# Minibinder mutations against Mediator subunit 10

The target is Mediator of RNA polymerase II transcription subunit 10, from an unclassified Pseudogymnoascus.

Target sequence: MEGENVPEDIGAIDIPDVELPNFETIATGIENVSGGLRAICGEFERFANLQPAQQGQQIQEINQTLRLILQVLERNHVDITTRITATDNSNIQLRNRLNNLSNPTATILPLRHPRTGNFIENCPTTIAQINRLSAAEATRILDILGVRIPSTLPLKREAVRLQFL

Starting binder: MEGQLRRLERLLEEIEASGGRDEDLIREFEDALEEQERDNRKKREEHDELVRRYRKIIDNPDNFEEQQRELEELKRLIERLE

Computed backbone of the complex, before any changes:
Amino acid sequence: MEGENVPEDIGAIDIPDVELPNFETIATGIENVSGGLRAICGEFERFANLQPAQQGQQIQEINQTLRLILQVLERNHVDITTRITATDNSNIQLRNRLNNLSNPTATILPLRHPRTGNFIENCPTTIAQINRLSAAEATRILDILGVRIPSTLPLKREAVRLQFL
Amino acid sequence: MEGQLRRLERLLEEIEASGGRDEDLIREFEDALEEQERDNRKKREEHDELVRRYRKIIDNPDNFEEQQRELEELKRLIERLE
């Protein structure tokens, strides 16, 4: 049984370690999963012709390969979700800028947490609220967004404003 | 994806330069932004479904025929995403 052939190919996908993953890396990861799935489907077809002892060994190898493919899919899922969340936050910022262009009292839509994709709780909902943020609240928001936290309260508030508008 | 965001940014800069008075340009911006939001939501849903279906296959290792059927369906889904 040649377990060496499939797991090593699946594990060859590189992930960027500095920035958010780009779509080229994600596309390459999906391509490798498709190849792995095609190989596994071929192993299922050969399975019926094996003796019982060989079938047990083949099932074990198939399951091990499926788990390695799952690791690739989960890594790709994190990368894709992170990129999609960043795009959502860019879209939210653009809507906030448009809405506040002619009406500075308009509601500011919340941003999504970069790691969870859920909306950040207790976001400011107006420019006036941004201007009244405490140091602790501004720090919390900037920390969640992964933005450098300035040393003074006025600069913290400005950094928050730049994220939301 | 990146090109559409840059287009939206340029549209907004033009809207800002007009003082928010170019209603045709605002409509174009809002339509483009809504399309981007829908595309982004669809991508999230499709990828979440892919991972969910694959994990279900892994969690049911004792049913060889069901695994094979589910893997064929997952392969077709991945091919649509490519």

All structures and binding effects described here are computational predictions, not measurements.

## Leu12→Tyr/Asn40→Phe

Problem: The starting binder is the initial working design. Its Leu12, in helix 1, rests against target Leu94, Arg97 and Leu98. Its Asn40, in helix 2, touches target Ile84 and Thr87 and hydrogen-bonds to Asp88 and the Ile84 backbone. What happens when both become aromatic?

Solution: Predicted binding is greatly reduced, and the variant cannot be placed reliably on the target. Either ring may crowd its site, and phenylalanine cannot make the amide's hydrogen bonds.

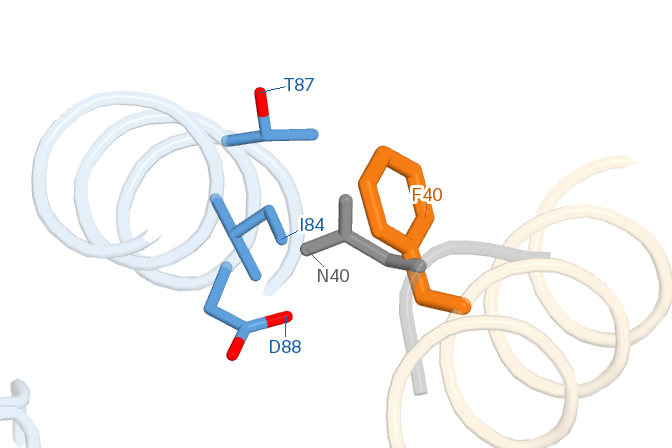
Asn40→Phe laid onto the earlier pose by target Ile84, Thr87 and Asp88, with the old side chain gray, the new one orange and target residues blue. Dashes in these pictures mark polar contacts in a single prediction; the text goes by what most predictions agree on, which may be fewer bonds.

## Arg44→Pro/Gln67→Phe

Problem: Binder Arg44, in helix 2, touches target Ile84, hydrogen-bonds to Thr85 and forms a salt bridge with Asp88, despite the nearby positive Arg112. Binder Gln67, in helix 3, grazes target Phe44, Asn63 and Leu66. How does this pair fare?

Solution: Predicted binding is sharply reduced. Pro44 meets target Pro21, Ile80 and Ile84, while Phe67 meets Ile40 and Ile62. Proline gives up the polar bonds and may distort the helix, though neither mutation is isolated.

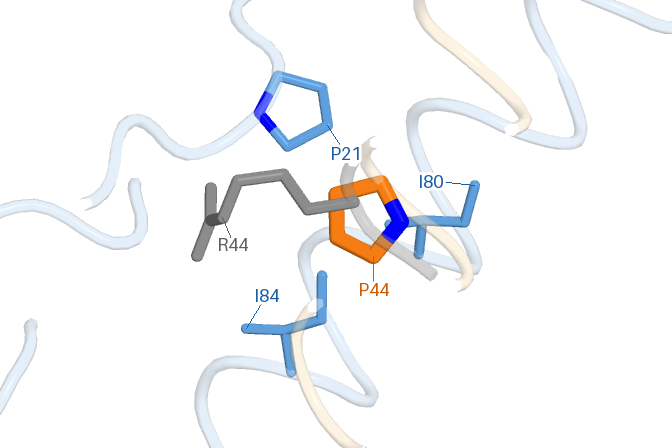
Arg44→Pro with target Pro21, Ile80 and Ile84, the old binder laid onto the new pose.

## Glu34→Tyr

Problem: Binder Glu34, in helix 2, only brushes target Arg95. What does tyrosine do here?

Solution: Predicted binding is essentially unchanged. Tyr34 finds no stable partner, suggesting a peripheral position. The working design keeps glutamate.

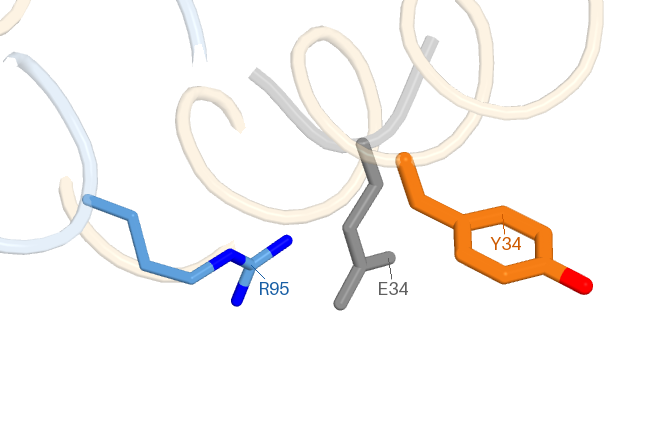
Glu34→Tyr beside target Arg95.

## Leu33→Gln

Problem: Binder Leu33, in helix 2, lies against target Asn91 and Arg95. What follows from making it polar?

Solution: The mutation leaves predicted binding about unchanged and is not kept. Gln33 hydrogen-bonds to target Arg95 and the Asn91 backbone, perhaps offsetting lost nonpolar contact.

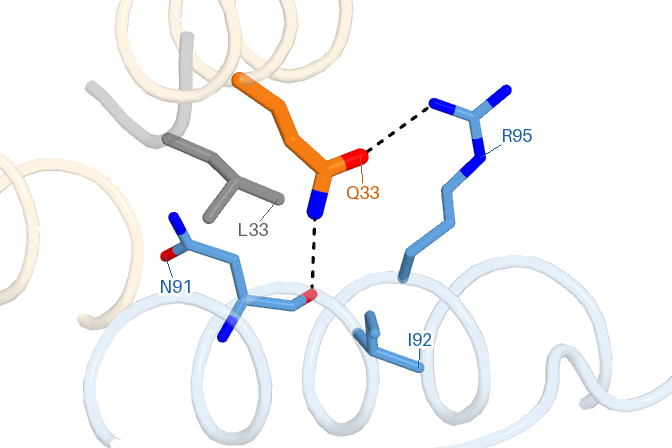
Leu33→Gln with target Asn91, Ile92 and Arg95.

## Glu16→Leu/Leu71→Trp

Problem: Binder Glu16, in helix 1, forms a salt bridge with target Arg97 and touches Leu101. Binder Leu71, in helix 3, contacts target Phe44. How do these hydrophobic replacements fare?

Solution: Predicted binding is plainly reduced. Leu16 retains only the Leu101 contact, and Trp71 reaches target Ile40, Phe44 and Leu66. Binder Tyr54 loses its hydrogen bond to the target Leu66 backbone, so the bulky indole may disturb its neighbors, but either mutation could contribute.

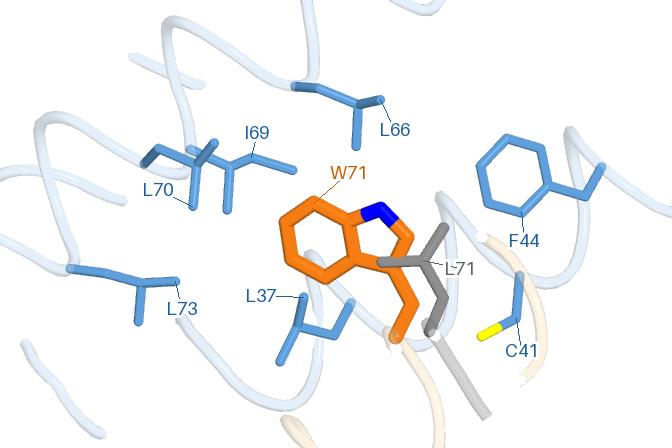
Leu71→Trp among target Leu37, Cys41, Phe44, Leu66, Ile69, Leu70 and Leu73.

## Met1→Ser/Leu71→Met

Problem: The binder's terminal Met1 skims target Thr87, and its Leu71 touches target Phe44. What is the effect of serine and methionine, respectively?

Solution: Predicted binding is practically unchanged, so neither is adopted. Ser1 remains marginal, while flexible Met71 fits against target Ile40, Cys41 and Phe44. Added contacts need not bring a predicted gain.

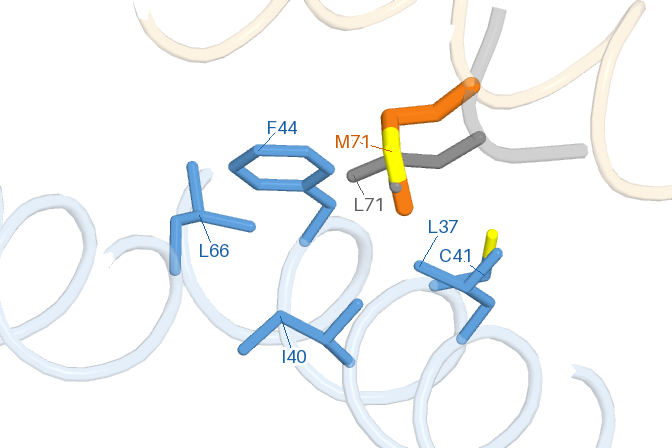
Leu71→Met with target Leu37, Ile40, Cys41, Phe44 and Leu66.

## Glu16→Gln

Problem: Binder Glu16 pairs with target Arg97 and touches Leu101. Does its charge matter?

Solution: With glutamine, predicted binding is roughly unchanged, and glutamate stays. The Leu101 contact survives without the salt bridge. That bridge thus seems dispensable, hinting that its loss alone does not explain the Glu16→Leu/Leu71→Trp result.

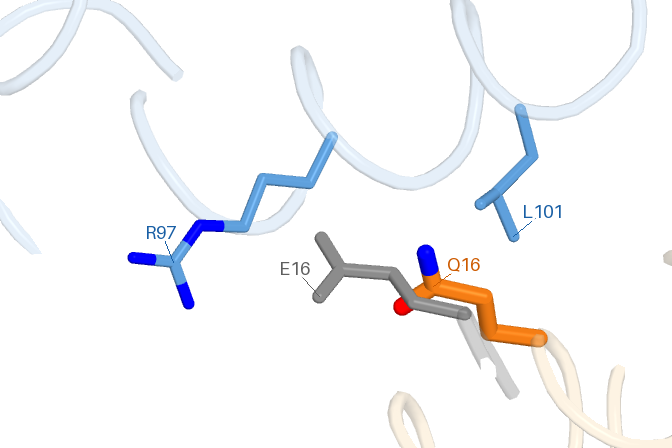
Glu16→Gln beside target Arg97 and Leu101.

## Ile15→Arg

Problem: Binder Ile15, in helix 1, makes only glancing contact with target Leu98 and Leu101. How does arginine compare?

Solution: Predicted binding is greatly reduced, and no dependable pose emerges. The sparse contacts do not explain this. Isoleucine may support the binder's own core, or a charge may suit these leucines poorly.

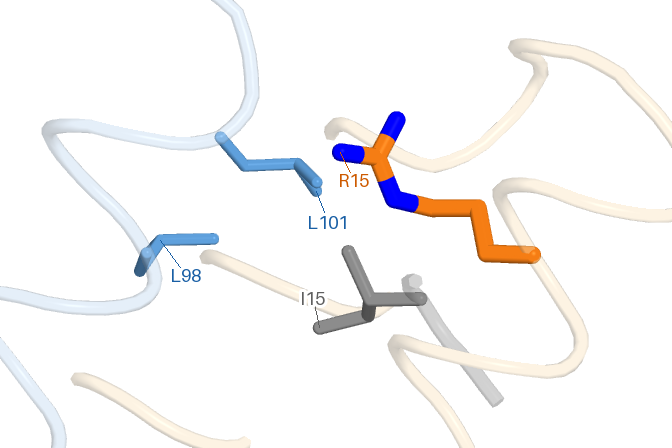
Ile15→Arg laid onto the earlier pose near target Leu98 and Leu101.

## Asn40→Lys

Problem: Binder Asn40 hydrogen-bonds to target Asp88 and the Ile84 backbone. What does a positive charge do here?

Solution: Predicted binding is strongly reduced. Lys40 forms a salt bridge with Asp88 and still touches Ile84 and Thr87, but the backbone bond disappears, as does binder Arg44's bond to target Thr85. Precise hydrogen bonding probably matters more here than opposite charge.

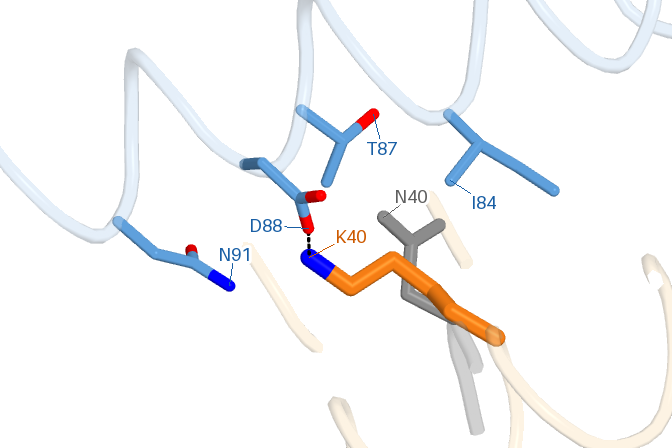
Asn40→Lys with target Ile84, Thr87, Asp88 and Asn91.

## Gln36→Leu/Gln67→Trp

Problem: Binder Gln36, in helix 2, rests on target Asn91, while binder Gln67 grazes target Phe44, Asn63 and Leu66. What results from replacing both amides?

Solution: Together the mutations clearly reduce predicted binding. Leu36 still meets Asn91, and Trp67 settles against Phe44 and Leu66, but binder Phe64 leaves target Phe47. Crowding by tryptophan or a poor match between leucine and polar Asn91 could be responsible.

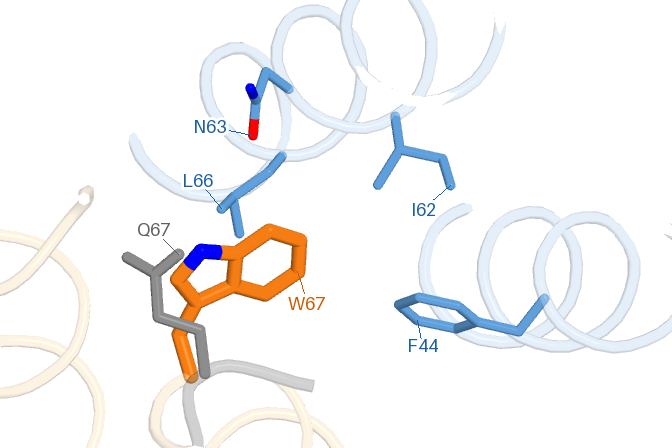
Gln67→Trp with target Phe44, Ile62, Asn63 and Leu66, the old binder laid onto the new pose.

## Arg44→His

Problem: Binder Arg44 touches target Ile84 and bonds to Thr85 and Asp88. How does histidine fare?

Solution: Predicted binding is greatly reduced. His44 hydrogen-bonds to target Thr81 and touches Ile84, but loses Thr85 and Asp88. This single mutation suggests that arginine's reach and charge matter, consistent with the proline variant.

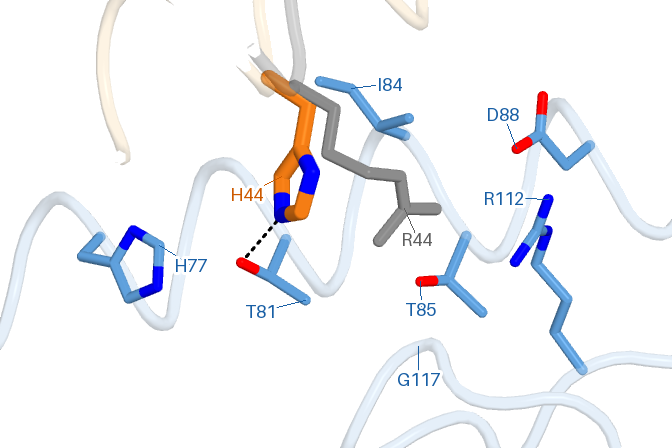
Arg44→His among target His77, Thr81, Ile84, Thr85, Asp88, Arg112 and Gly117.

## Asn40→Gln

Problem: Binder Asn40 bonds to target Asp88 and the Ile84 backbone. What does a longer amide do?

Solution: Predicted binding is nearly unchanged, and asparagine is retained. Gln40 preserves both hydrogen bonds and touches target Thr87. Set beside lysine and phenylalanine, this points to the amide as the useful feature.

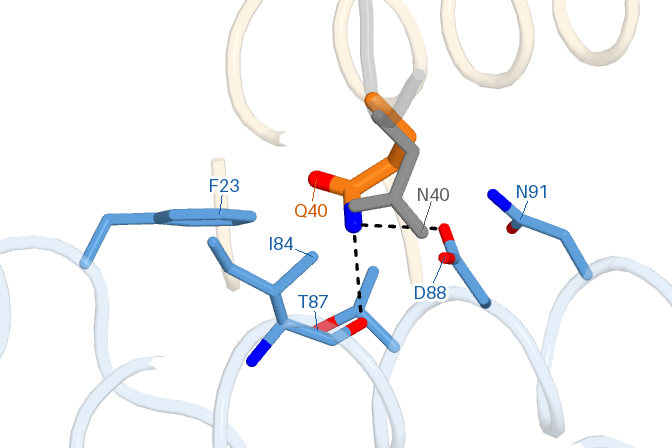
Asn40→Gln with target Phe23, Ile84, Thr87, Asp88 and Asn91.

## Tyr54→Gln/Ile58→Phe

Problem: In binder helix 2, Tyr54 contacts target Leu66, Ile69, Leu70 and Leu73 and hydrogen-bonds to the Leu66 backbone. Binder Ile58 touches target Leu66, Arg67 and Leu70. What happens when the ring moves one turn along?

Solution: Predicted binding is clearly improved, and this variant becomes the working design. The pose shifts: Gln54 hydrogen-bonds to target His77, and Phe58 sits against Leu37 and Leu73. Binder His47 gains target Thr81 and Ile84, while binder Phe64 leaves target Phe44. The new arrangement may match polar and hydrophobic surfaces better, but credit belongs to the pair.

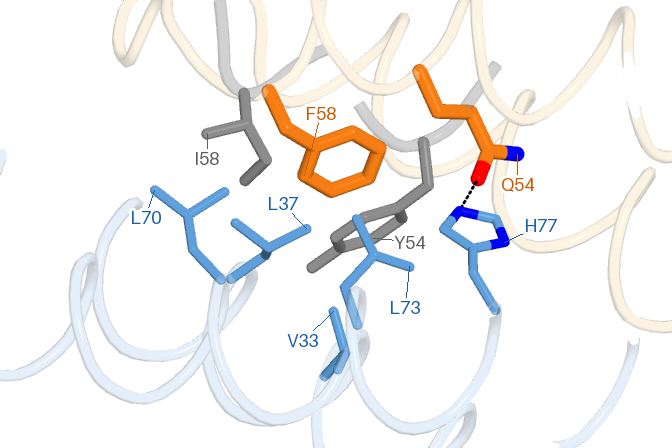
Tyr54→Gln/Ile58→Phe with target Val33, Leu37, Leu70, Leu73 and His77, the old binder laid onto the new pose.

## Arg55→Phe/Glu82→His

Problem: Binder Arg55, in helix 2, forms a salt bridge with target Glu74. The binder's terminal Glu82 now touches target Phe23. How do rings compare with these charges?

Solution: Predicted binding is distinctly reduced. Phe55 lies against Glu74 without balancing its charge, and His82 touches target Ala27 instead of Phe23. The lost salt bridge is a plausible cause, though it is not tested alone.

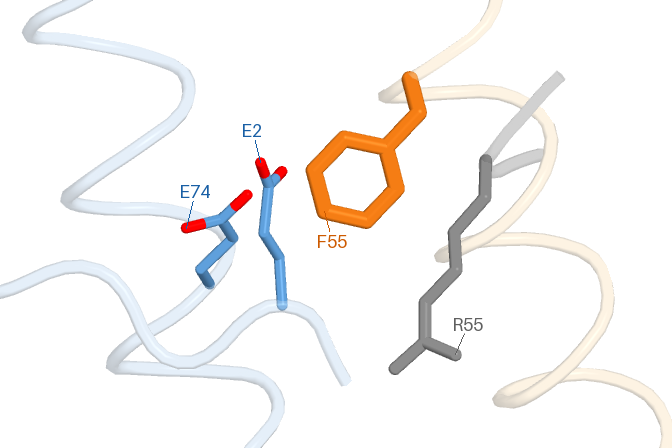
Arg55→Phe with target Glu2 and Glu74.

## Leu74→Gln

Problem: In the working design, helix 3 residue Leu74 contacts target Ile30, His77 and Ile80. What does glutamine do here?

Solution: The mutation plainly improves predicted binding and joins the working design. Gln74 keeps Ile30 and Ile80 but releases His77. Binder His47 exchanges its earlier His77 hydrogen bond for bonds to target Thr81 and the His77 backbone. The benefit may therefore be indirect, through a better-seated neighbor.

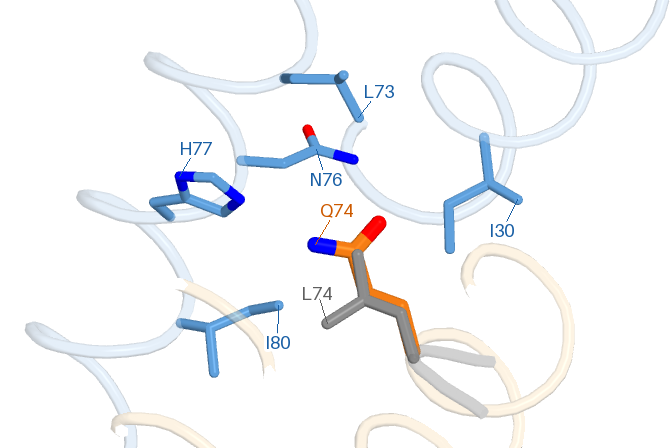
Leu74→Gln among target Ile30, Leu73, Asn76, His77 and Ile80.

## Arg44→Tyr/Phe64→Met

Problem: Binder Arg44 now touches target Ile84 and Arg112 and still pairs with Asp88. Binder Phe64, in helix 3, rests on target Leu37 and Arg38. What do these replacements do?

Solution: Predicted binding is severely reduced, so the working design stands. The pose shifts, with Tyr44 on target His77 and Met64 on Phe44, Phe47 and Ile59. Losing the Asp88 salt bridge fits the other position 44 results, although Met64 may contribute.

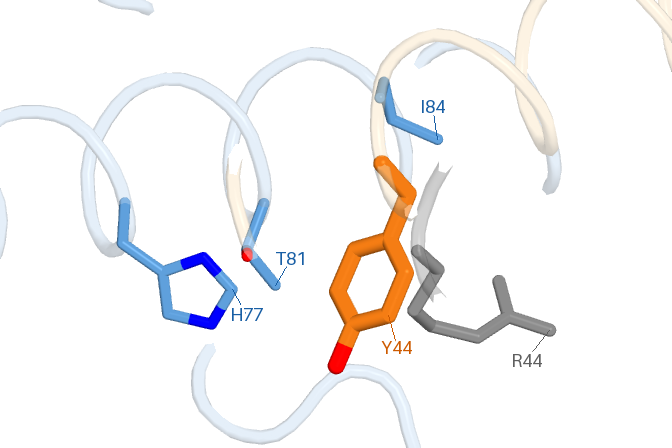
Arg44→Tyr with target His77, Thr81 and Ile84, the old binder laid onto the new pose.

## The final design

The best design carries Tyr54→Gln/Ile58→Phe/Leu74→Gln. Its modelled interface is confident, and predicted binding is greatly improved over the start.

Final binder: MEGQLRRLERLLEEIEASGGRDEDLIREFEDALEEQERDNRKKREEHDELVRRQRKIFDNPDNFEEQQRELEEQKRLIERLE

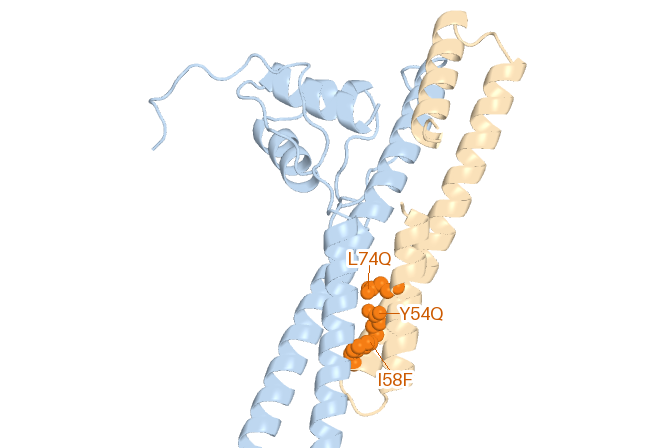
The final complex, with the target pale blue, the binder pale orange and side chains that differ from the start as orange spheres.

## What this target wants

The predictions favor a polar center: an amide at binder position 40 for target Asp88 and the Ile84 backbone, arginine at 44 for Asp88, and His47 bonded to target His77 and Thr81. They also favor Gln54 together with Phe58, which covers target Val33, Leu37, Ile69 and Leu73, and glutamine at 74. Binder Arg55 seems worth keeping opposite target Glu74.

Hydrophobic contacts flank this center. Binder Leu8, Leu12 and Phe29 cover target Leu94 and Leu98, while binder Leu71, Ile78 and Leu81 cover the patch around target Phe23 and Ile30. Binder positions 16, 33 and 34 tolerate the single substitutions tried.

The predictions argue against arginine at binder position 15, lysine at 40 and replacing Arg44. Aromatics at 12, 40, 55, 67 and 71 also warrant caution, though each is tested only alongside another mutation.